# Editing a minibinder against a FeoA-like protein

The target is a bacterial ferrous iron transporter FeoA-like domain-containing protein.

Target sequence: MTLDQLNVGEKAKVTGYCRENPQVLRRILEMGLIRGTEVEVARFSPMGDPMEIAVKGYLLSVRLSEASLIEIDSY

Starting binder: SDQARVELKIEQLEDAVEEAKNGELDEEDIEMLKMFFDFFVKDVMPNIEDPDLKEEAEEISKRVEEVLNQ

The predicted pose of the binder on its target:
Amino acid sequence: MTLDQLNVGEKAKVTGYCRENPQVLRRILEMGLIRGTEVEVARFSPMGDPMEIAVKGYLLSVRLSEASLIEIDSY
Amino acid sequence: SDQARVELKIEQLEDAVEEAKNGELDEEDIEMLKMFFDFFVKDVMPNIEDPDLKEEAEEISKRVEEVLNQ
Repeated sequence: MTLDQLNVGEKAKVTGYCRENPQVLRRILEMGLIRGTEVEVARFSPMGDPMEIAVKGYLLSVRLSEASLIEIDSY
Repeated sequence: SDQARVELKIEQLEDAVEEAKNGELDEEDIEMLKMFFDFFVKDVMPNIEDPDLKEEAEEISKRVEEVLNQ
């Protein structure tokens, strides 16, 4: 399951990333979305992309093309 | 802001150190922690201008090195 598949208000824990795209790793590290990070979907922009997520009270904007490469477990 | 993003990363590293001490990190967690820490040292720390925040970053970096090298 990937981050882009979550709906507003849903929570998840990051489990990994799609390793076939090395540029996504750089973005994950820039955003701090390492394994075990808890995220909550705050909203989607009016066009549906990007999505905005909350991490430790900080809001991060994630493009769906990036979010689709971030693996998660919902809880 | 840039300071808030540095603070988030420091908080992520603090959590990882505590989890490592508690034996809560598996091999994949450690692999990603190593990559995240390398990024932090090389790409984040040199750009910190606030001296208090830089000191905080240096302190957490020492703690991360300790848990990764034990």

All structures and outcomes here come from computational predictions of the interface, not from measurements.

## Methionine 32 to valine, phenylalanine 39 to glutamate

In the starting binder, the first template, Met32 rests against target Tyr17, Ile28, Ile34 and Arg35, and Phe39 against target Arg26, Leu29 and Glu30. Candidate versus template in predicted binding: a large advantage to the template. No reliable pose emerges. Shrinking one hydrophobic side chain and charging another may undermine helix 2's packing.

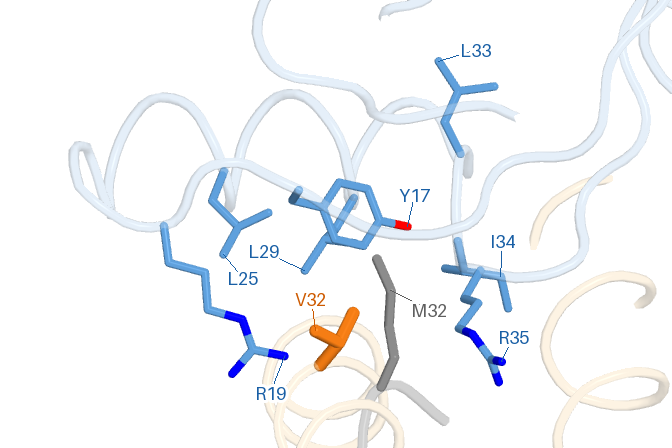
Methionine 32 to valine, with the old side chain gray, the new one orange, and target residues including Tyr17, Ile34 and Arg35 blue. In every panel, a dashed line is a polar contact in that particular model; some don't hold up in repeat predictions, and the text doesn't count them.

## Glutamine 12 to methionine, aspartate 29 to glycine

Binder Gln12 hydrogen-bonds to the target's Gly32 backbone and Thr37 and touches its Lys56; binder Asp29 forms a salt bridge with target Arg35. This pair of edits is predicted to underperform the template. Met12 lies against target Gly32 and Val55, while Gly29 hardly reaches Arg35. The new packing probably cannot repay the lost polar bonds.

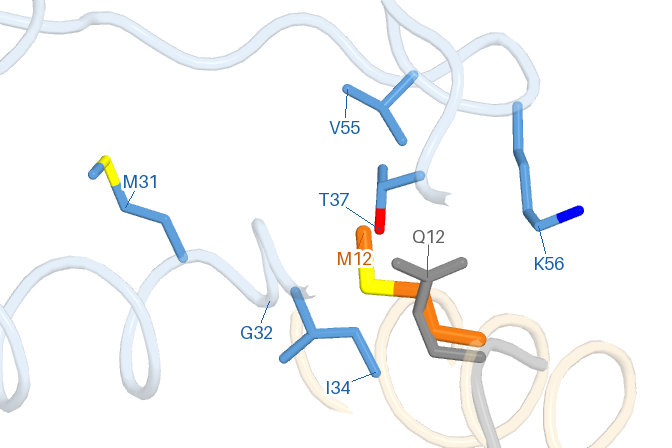
Glutamine 12 to methionine, near target Gly32, Thr37 and Val55.

## Glutamate 7 to isoleucine, methionine 32 to glutamate

Binder Glu7 leans on target Tyr58, and binder Met32 occupies the patch around target Tyr17 and Ile34. I'd call this candidate a heavy loser for predicted binding. It cannot be placed with confidence, so no contacts show which edit is responsible.

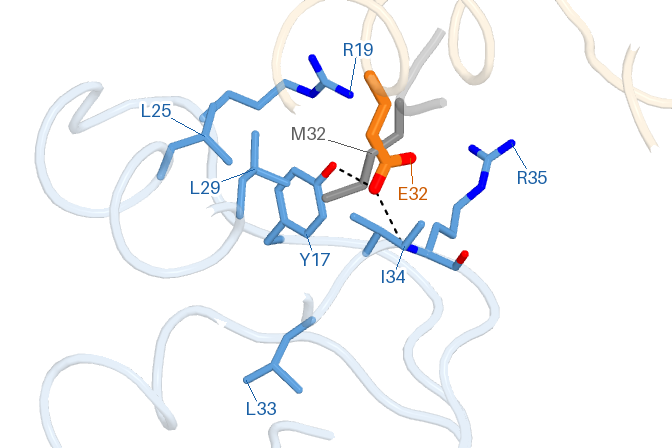
Methionine 32 to glutamate, among target Tyr17, Arg19 and Ile34.

## Methionine 32 to aspartate, methionine 35 to isoleucine

On binder helix 2, Met32 covers that same patch and Met35 touches target Leu25. In this model, the edits appear to leave the binder better at binding, and the candidate becomes the template.

The pose shifts. Asp32 forms a salt bridge with target Arg19 and touches Leu29, while Ile35 meets target Arg26 and Leu29. Binder Glu28 gains contact with target Arg19, though binder Lys9 and Gln12 lose their bonds to target Glu30 and Thr37. A charge pair beside compact hydrophobic packing plausibly suits this mixed surface, but neither edit can be credited alone.

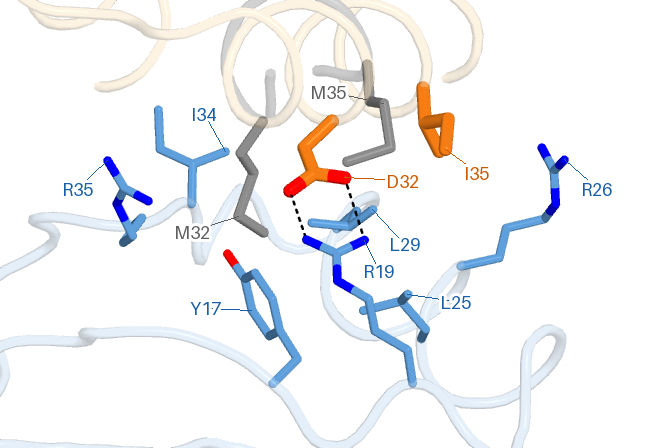
Methionine 32 to aspartate and methionine 35 to isoleucine, with target Arg19, Arg26 and Leu29.

## Glutamate 11 to glycine, aspartate 32 to glutamate

Binder Glu11 contacts target Lys56 and hydrogen-bonds to Tyr58; binder Asp32 pairs with target Arg19. The computed effect on binding, judged against the template, is a large reduction. There is no dependable pose. Glycine removes a side chain and may loosen helix 1, while the longer acid may fit poorly despite keeping its charge.

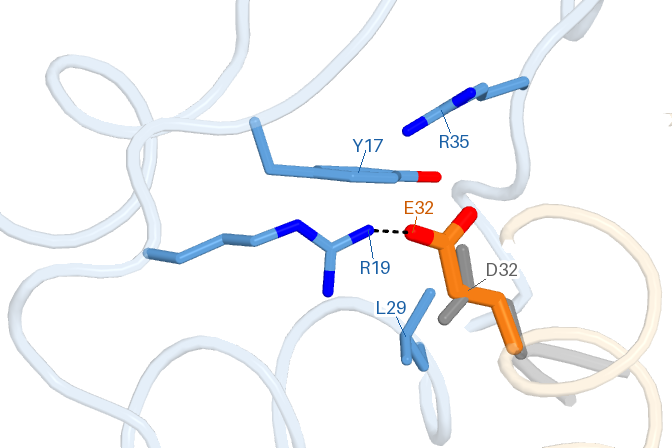
Aspartate 32 to glutamate, beside target Arg19 and Leu29.

## Glutamine 12 to tryptophan, aspartate 32 to phenylalanine

Binder Gln12 now bonds to the target backbone at Met31 and Gly32, and binder Asp32 holds target Arg19. Consider aromatic rings at both positions, which are predicted to worsen binding greatly. The candidate finds no convincing placement, perhaps because bulky rings crowd sites that offer polar partners.

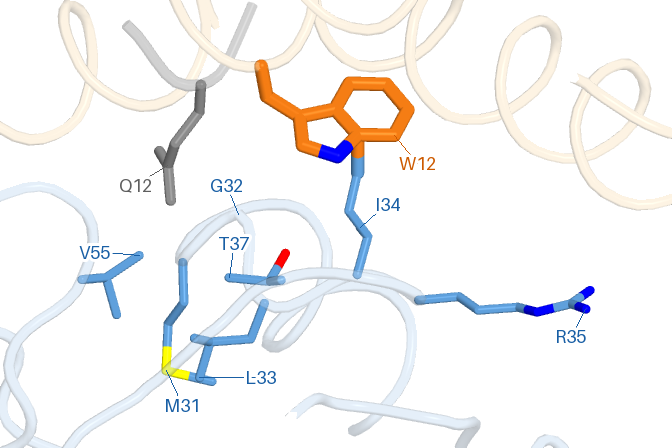
Glutamine 12 to tryptophan, near target Met31, Gly32 and Thr37.

## Arginine 5 to glutamate

Arg5, on binder helix 1, has no lasting target contact. Glutamate versus the template's arginine in predicted binding: about a tie, so the template stays. Glu5 also lacks a steady partner, which likely explains why reversing the charge matters little.

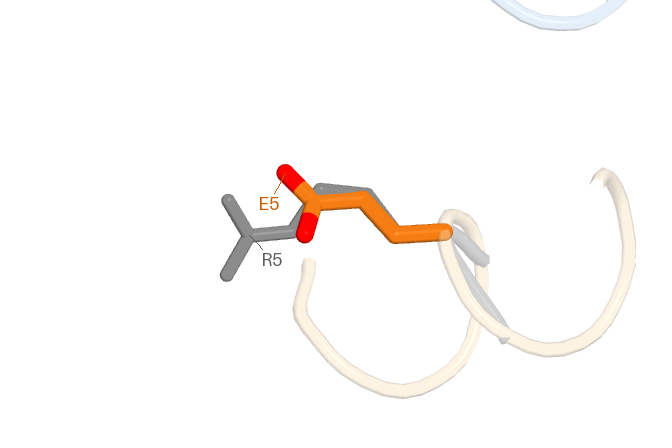
Arginine 5 to glutamate, with no target residue close enough to draw.

## Arginine 5 to glutamate, leucine 8 to histidine

Binder Arg5 remains unengaged, while Leu8 nestles against target Val55, Lys56 and Tyr58. This candidate outperforms the template in predicted binding, and both edits carry forward.

In a shifted pose, His8 contacts target Lys56 and Tyr58 and hydrogen-bonds to the tyrosine. Binder Glu5 now touches that tyrosine as Ala4 and Glu7 withdraw, and binder Lys9 bonds to the target's Met31 backbone. Since the position 5 edit is neutral alone, histidine's ability to both pack and bond is the likelier cause, though the two may cooperate.

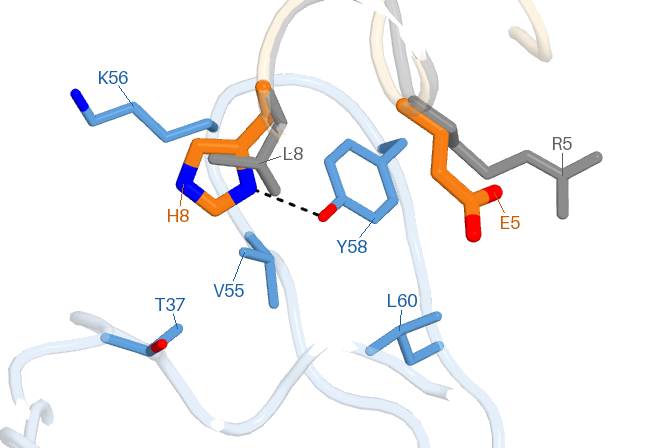
Leucine 8 to histidine and arginine 5 to glutamate near target Lys56 and Tyr58, with the old binder laid onto the new pose.

## Glutamate 55 to lysine

Binder Glu55, on helix 3, has no consistent target contact. I'd call lysine here roughly neutral for predicted binding, and it is not kept. It finds no steady partner either, suggesting a position outside the interface.

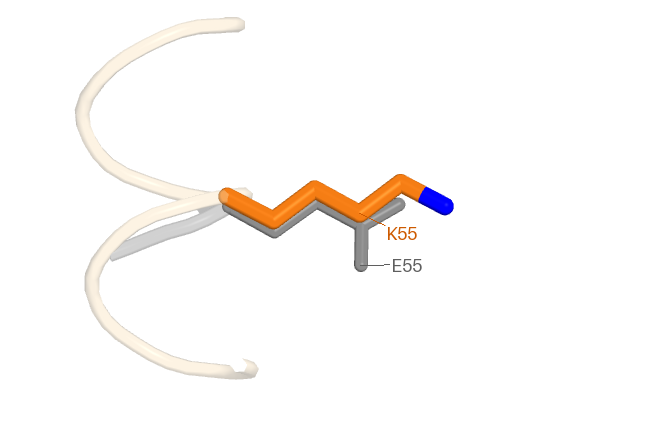
Glutamate 55 to lysine, with no target residue in drawing range.

## Phenylalanine 36 to aspartate, phenylalanine 39 to isoleucine

Binder Phe36 covers target Gly32 and Ile34, and Phe39 lies along target Glu30. In this model, the edits appear to leave the binder far worse at binding. No trustworthy pose results. A charge facing a nonpolar patch is a plausible cause, but both rings are lost together.

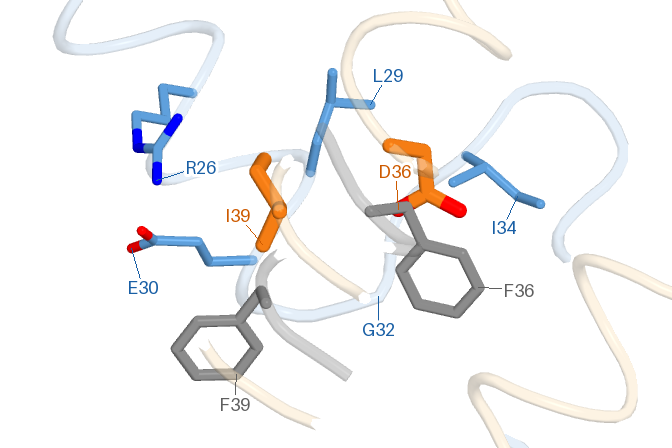
Phenylalanine 36 to aspartate and phenylalanine 39 to isoleucine, with target Glu30, Gly32 and Ile34.

## Glutamine 12 to lysine, aspartate 32 to arginine

In this template, Gln12 bonds to target Gly32 and Thr37, and Asp32 pairs with target Arg19. The predicted effect on binding is a large reduction. The placement is uncertain, but Arg32 may repel target Arg19, and lysine cannot both donate and accept hydrogen bonds as glutamine does.

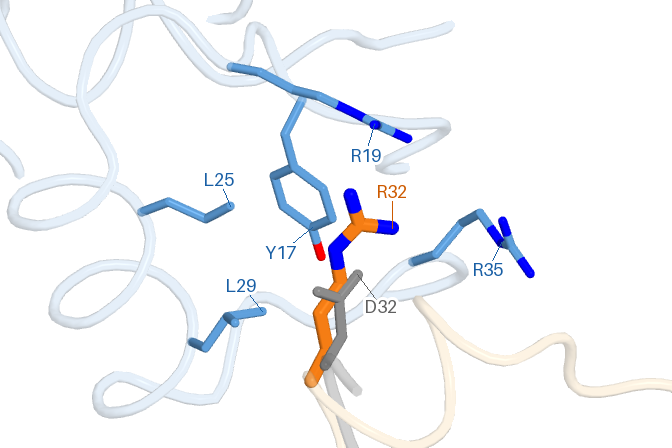
Aspartate 32 to arginine, near target Tyr17, Arg19 and Arg35.

## Histidine 8 to isoleucine, isoleucine 35 to tryptophan

Binder His8 bonds to target Tyr58, and Ile35 sits against target Arg26 and Leu29. Consider this more hydrophobic pair, which sharply worsens modelled binding.

The pose moves. Ile8 contacts target Val55, Lys56, Tyr58 and Leu60, and Trp35 reaches target Arg19, Leu25 and Leu29. The broader packing apparently cannot make up for losing histidine's hydrogen bond or for accommodating a large ring.

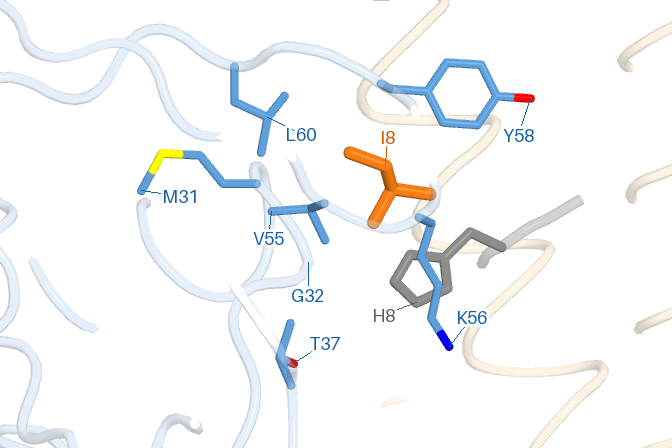
Histidine 8 to isoleucine, among target Val55, Lys56, Tyr58 and Leu60.

## Glutamate 5 to glutamine, isoleucine 35 to aspartate

Binder Glu5 touches target Tyr58, and Ile35 contacts target Arg26 and Leu29. Against this candidate, the template holds a large advantage in predicted binding. Gln5 keeps the tyrosine contact, but Asp35 gives up the packing to pair with target Arg19, which binder Glu28 releases. Hydrophobic contact seems to be spent merely on exchanging one salt bridge for another.

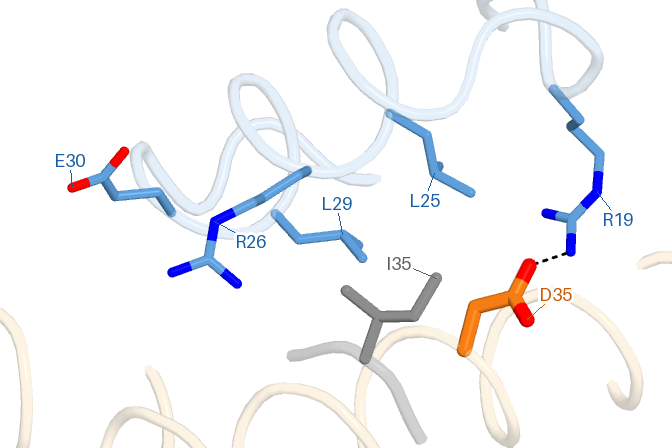
Isoleucine 35 to aspartate, with target Arg19, Arg26 and Leu29.

## Alanine 4 to glycine, phenylalanine 39 to tyrosine

Binder Ala4 only grazes target Lys56, Gly57 and Tyr58; binder Phe39 rests on target Glu30. The pair is computed to underperform the template. Tyr39 keeps its contact, Gly4 has no steady one, and binder Lys9 loses its bond to target Met31. Glycine may destabilize helix 1, though the added hydroxyl could also contribute.

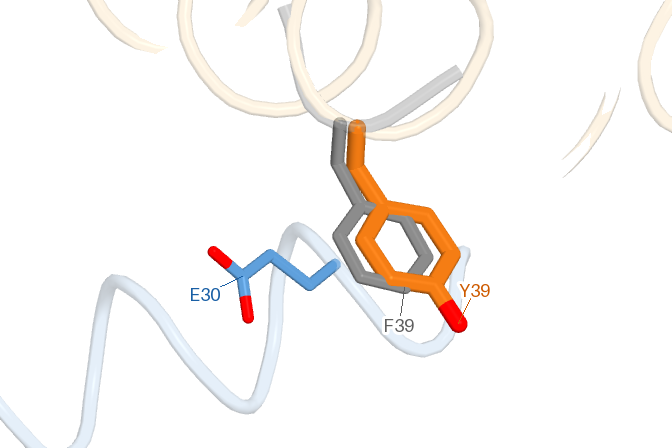
Phenylalanine 39 to tyrosine, beside target Glu30.

## Lysine 9 to arginine

Lys9, on binder helix 1, hydrogen-bonds to the target's Met31 backbone. I'd call arginine a winner for predicted binding, and it joins the template. Arg9 bonds to the backbone of both target Glu30 and Met31, although binder Glu11 loses its salt bridge to target Lys56. This edit stands alone, and the likely reason for the gain is that arginine's broad guanidinium group can span neighboring carbonyls.

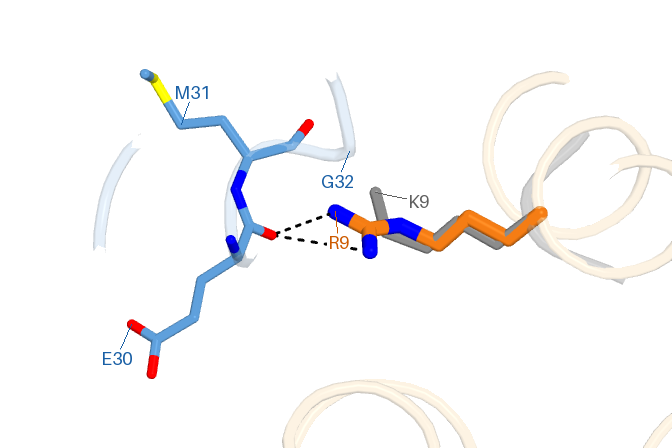
Lysine 9 to arginine, with target Glu30, Met31 and Gly32.

## Glutamate 5 to aspartate, glutamate 28 to arginine

Binder Glu5 touches target Tyr58, and Glu28 forms a salt bridge with target Arg19. In this model, binding appears little better or worse, and the template stays. Asp5 keeps the tyrosine contact, joined by binder Ala4, while Arg28 lies against target Arg19 despite their like charges. The salt bridge may be dispensable, or the added packing may offset its loss.

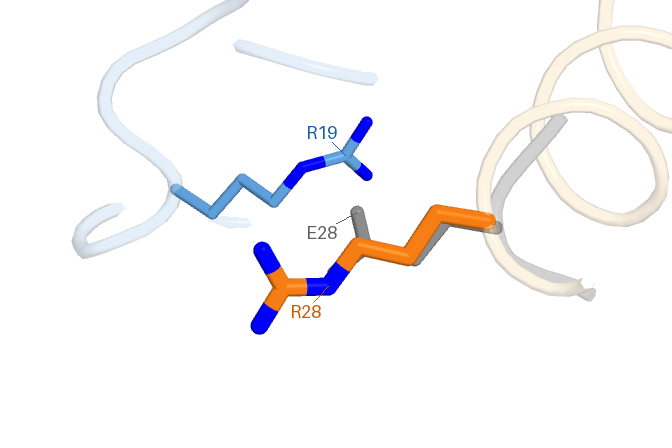
Glutamate 28 to arginine, beside target Arg19.

## Glutamate 66 to alanine

Glu66, on binder helix 3, makes no persistent target contact. The expected effect on binding is about neutral, leaving the template unchanged. Ala66 is likewise unengaged. Binder Glu11 regains its salt bridge with target Lys56, without evident benefit.

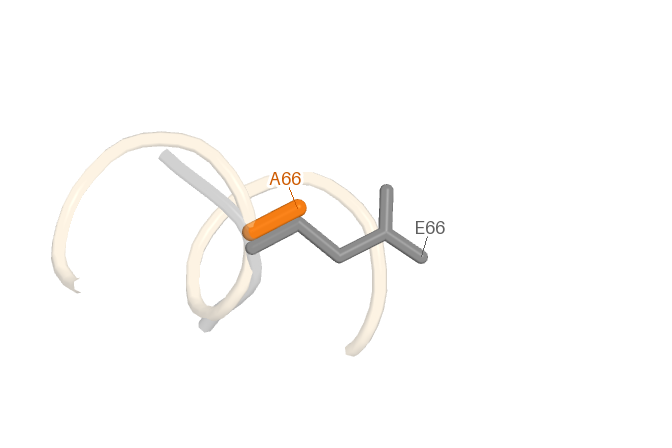
Glutamate 66 to alanine, with no target residue near enough to show.

## Glutamine 12 to isoleucine, aspartate 29 to isoleucine

Binder Gln12 bonds to target Gly32 and Thr37 and touches Ile34; binder Asp29 pairs with target Arg35. Consider isoleucine at both, which worsens predicted binding. Ile12 just brushes target Gly32, and Ile29 meets target Arg35 without a charge pair. Binder His8 and Arg9 also lose bonds to target Tyr58 and Met31. These polar losses probably outweigh gains such as a salt bridge from binder Asp15 to target Lys56.

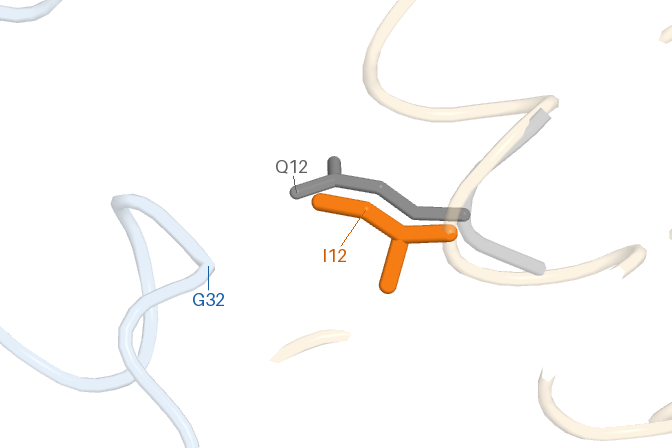
Glutamine 12 to isoleucine near target Gly32, with the old binder laid onto the new pose.

## The final template and what the target favors

The best design, predicted to bind far better than the start, carries arginine 5 to glutamate, leucine 8 to histidine, lysine 9 to arginine, methionine 32 to aspartate and methionine 35 to isoleucine.

Final binder: SDQAEVEHRIEQLEDAVEEAKNGELDEEDIEDLKIFFDFFVKDVMPNIEDPDLKEEAEEISKRVEEVLNQ

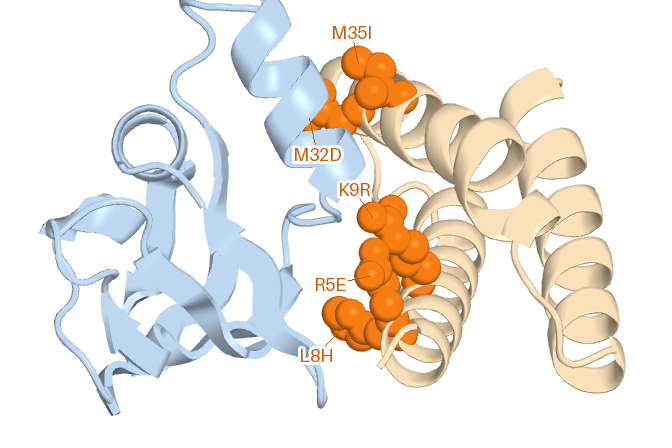
The final complex, with the target pale blue, the binder pale orange, and side chains that differ from the start as orange spheres.

On binder helix 1, the predictions favor hydrogen-bonding side chains: histidine at 8 for target Tyr58, arginine at 9 for the target's Glu30 and Met31 backbone, and glutamine at 12 for target Gly32 and Thr37. On helix 2, they favor short acids at 29 and 32 for target Arg35 and Arg19, a compact hydrophobic residue at 35 for target Arg26 and Leu29, and phenylalanines at 36 and 39. Binder positions 5, 28, 55 and 66 appear more tolerant.

The predictions argue against trading the polar contacts for hydrophobic ones, lengthening Asp32, placing a large ring at 35, putting acids at 35, 36 or 39, or introducing glycine into the interface helices. These warnings rest on paired edits, so each position's share remains uncertain.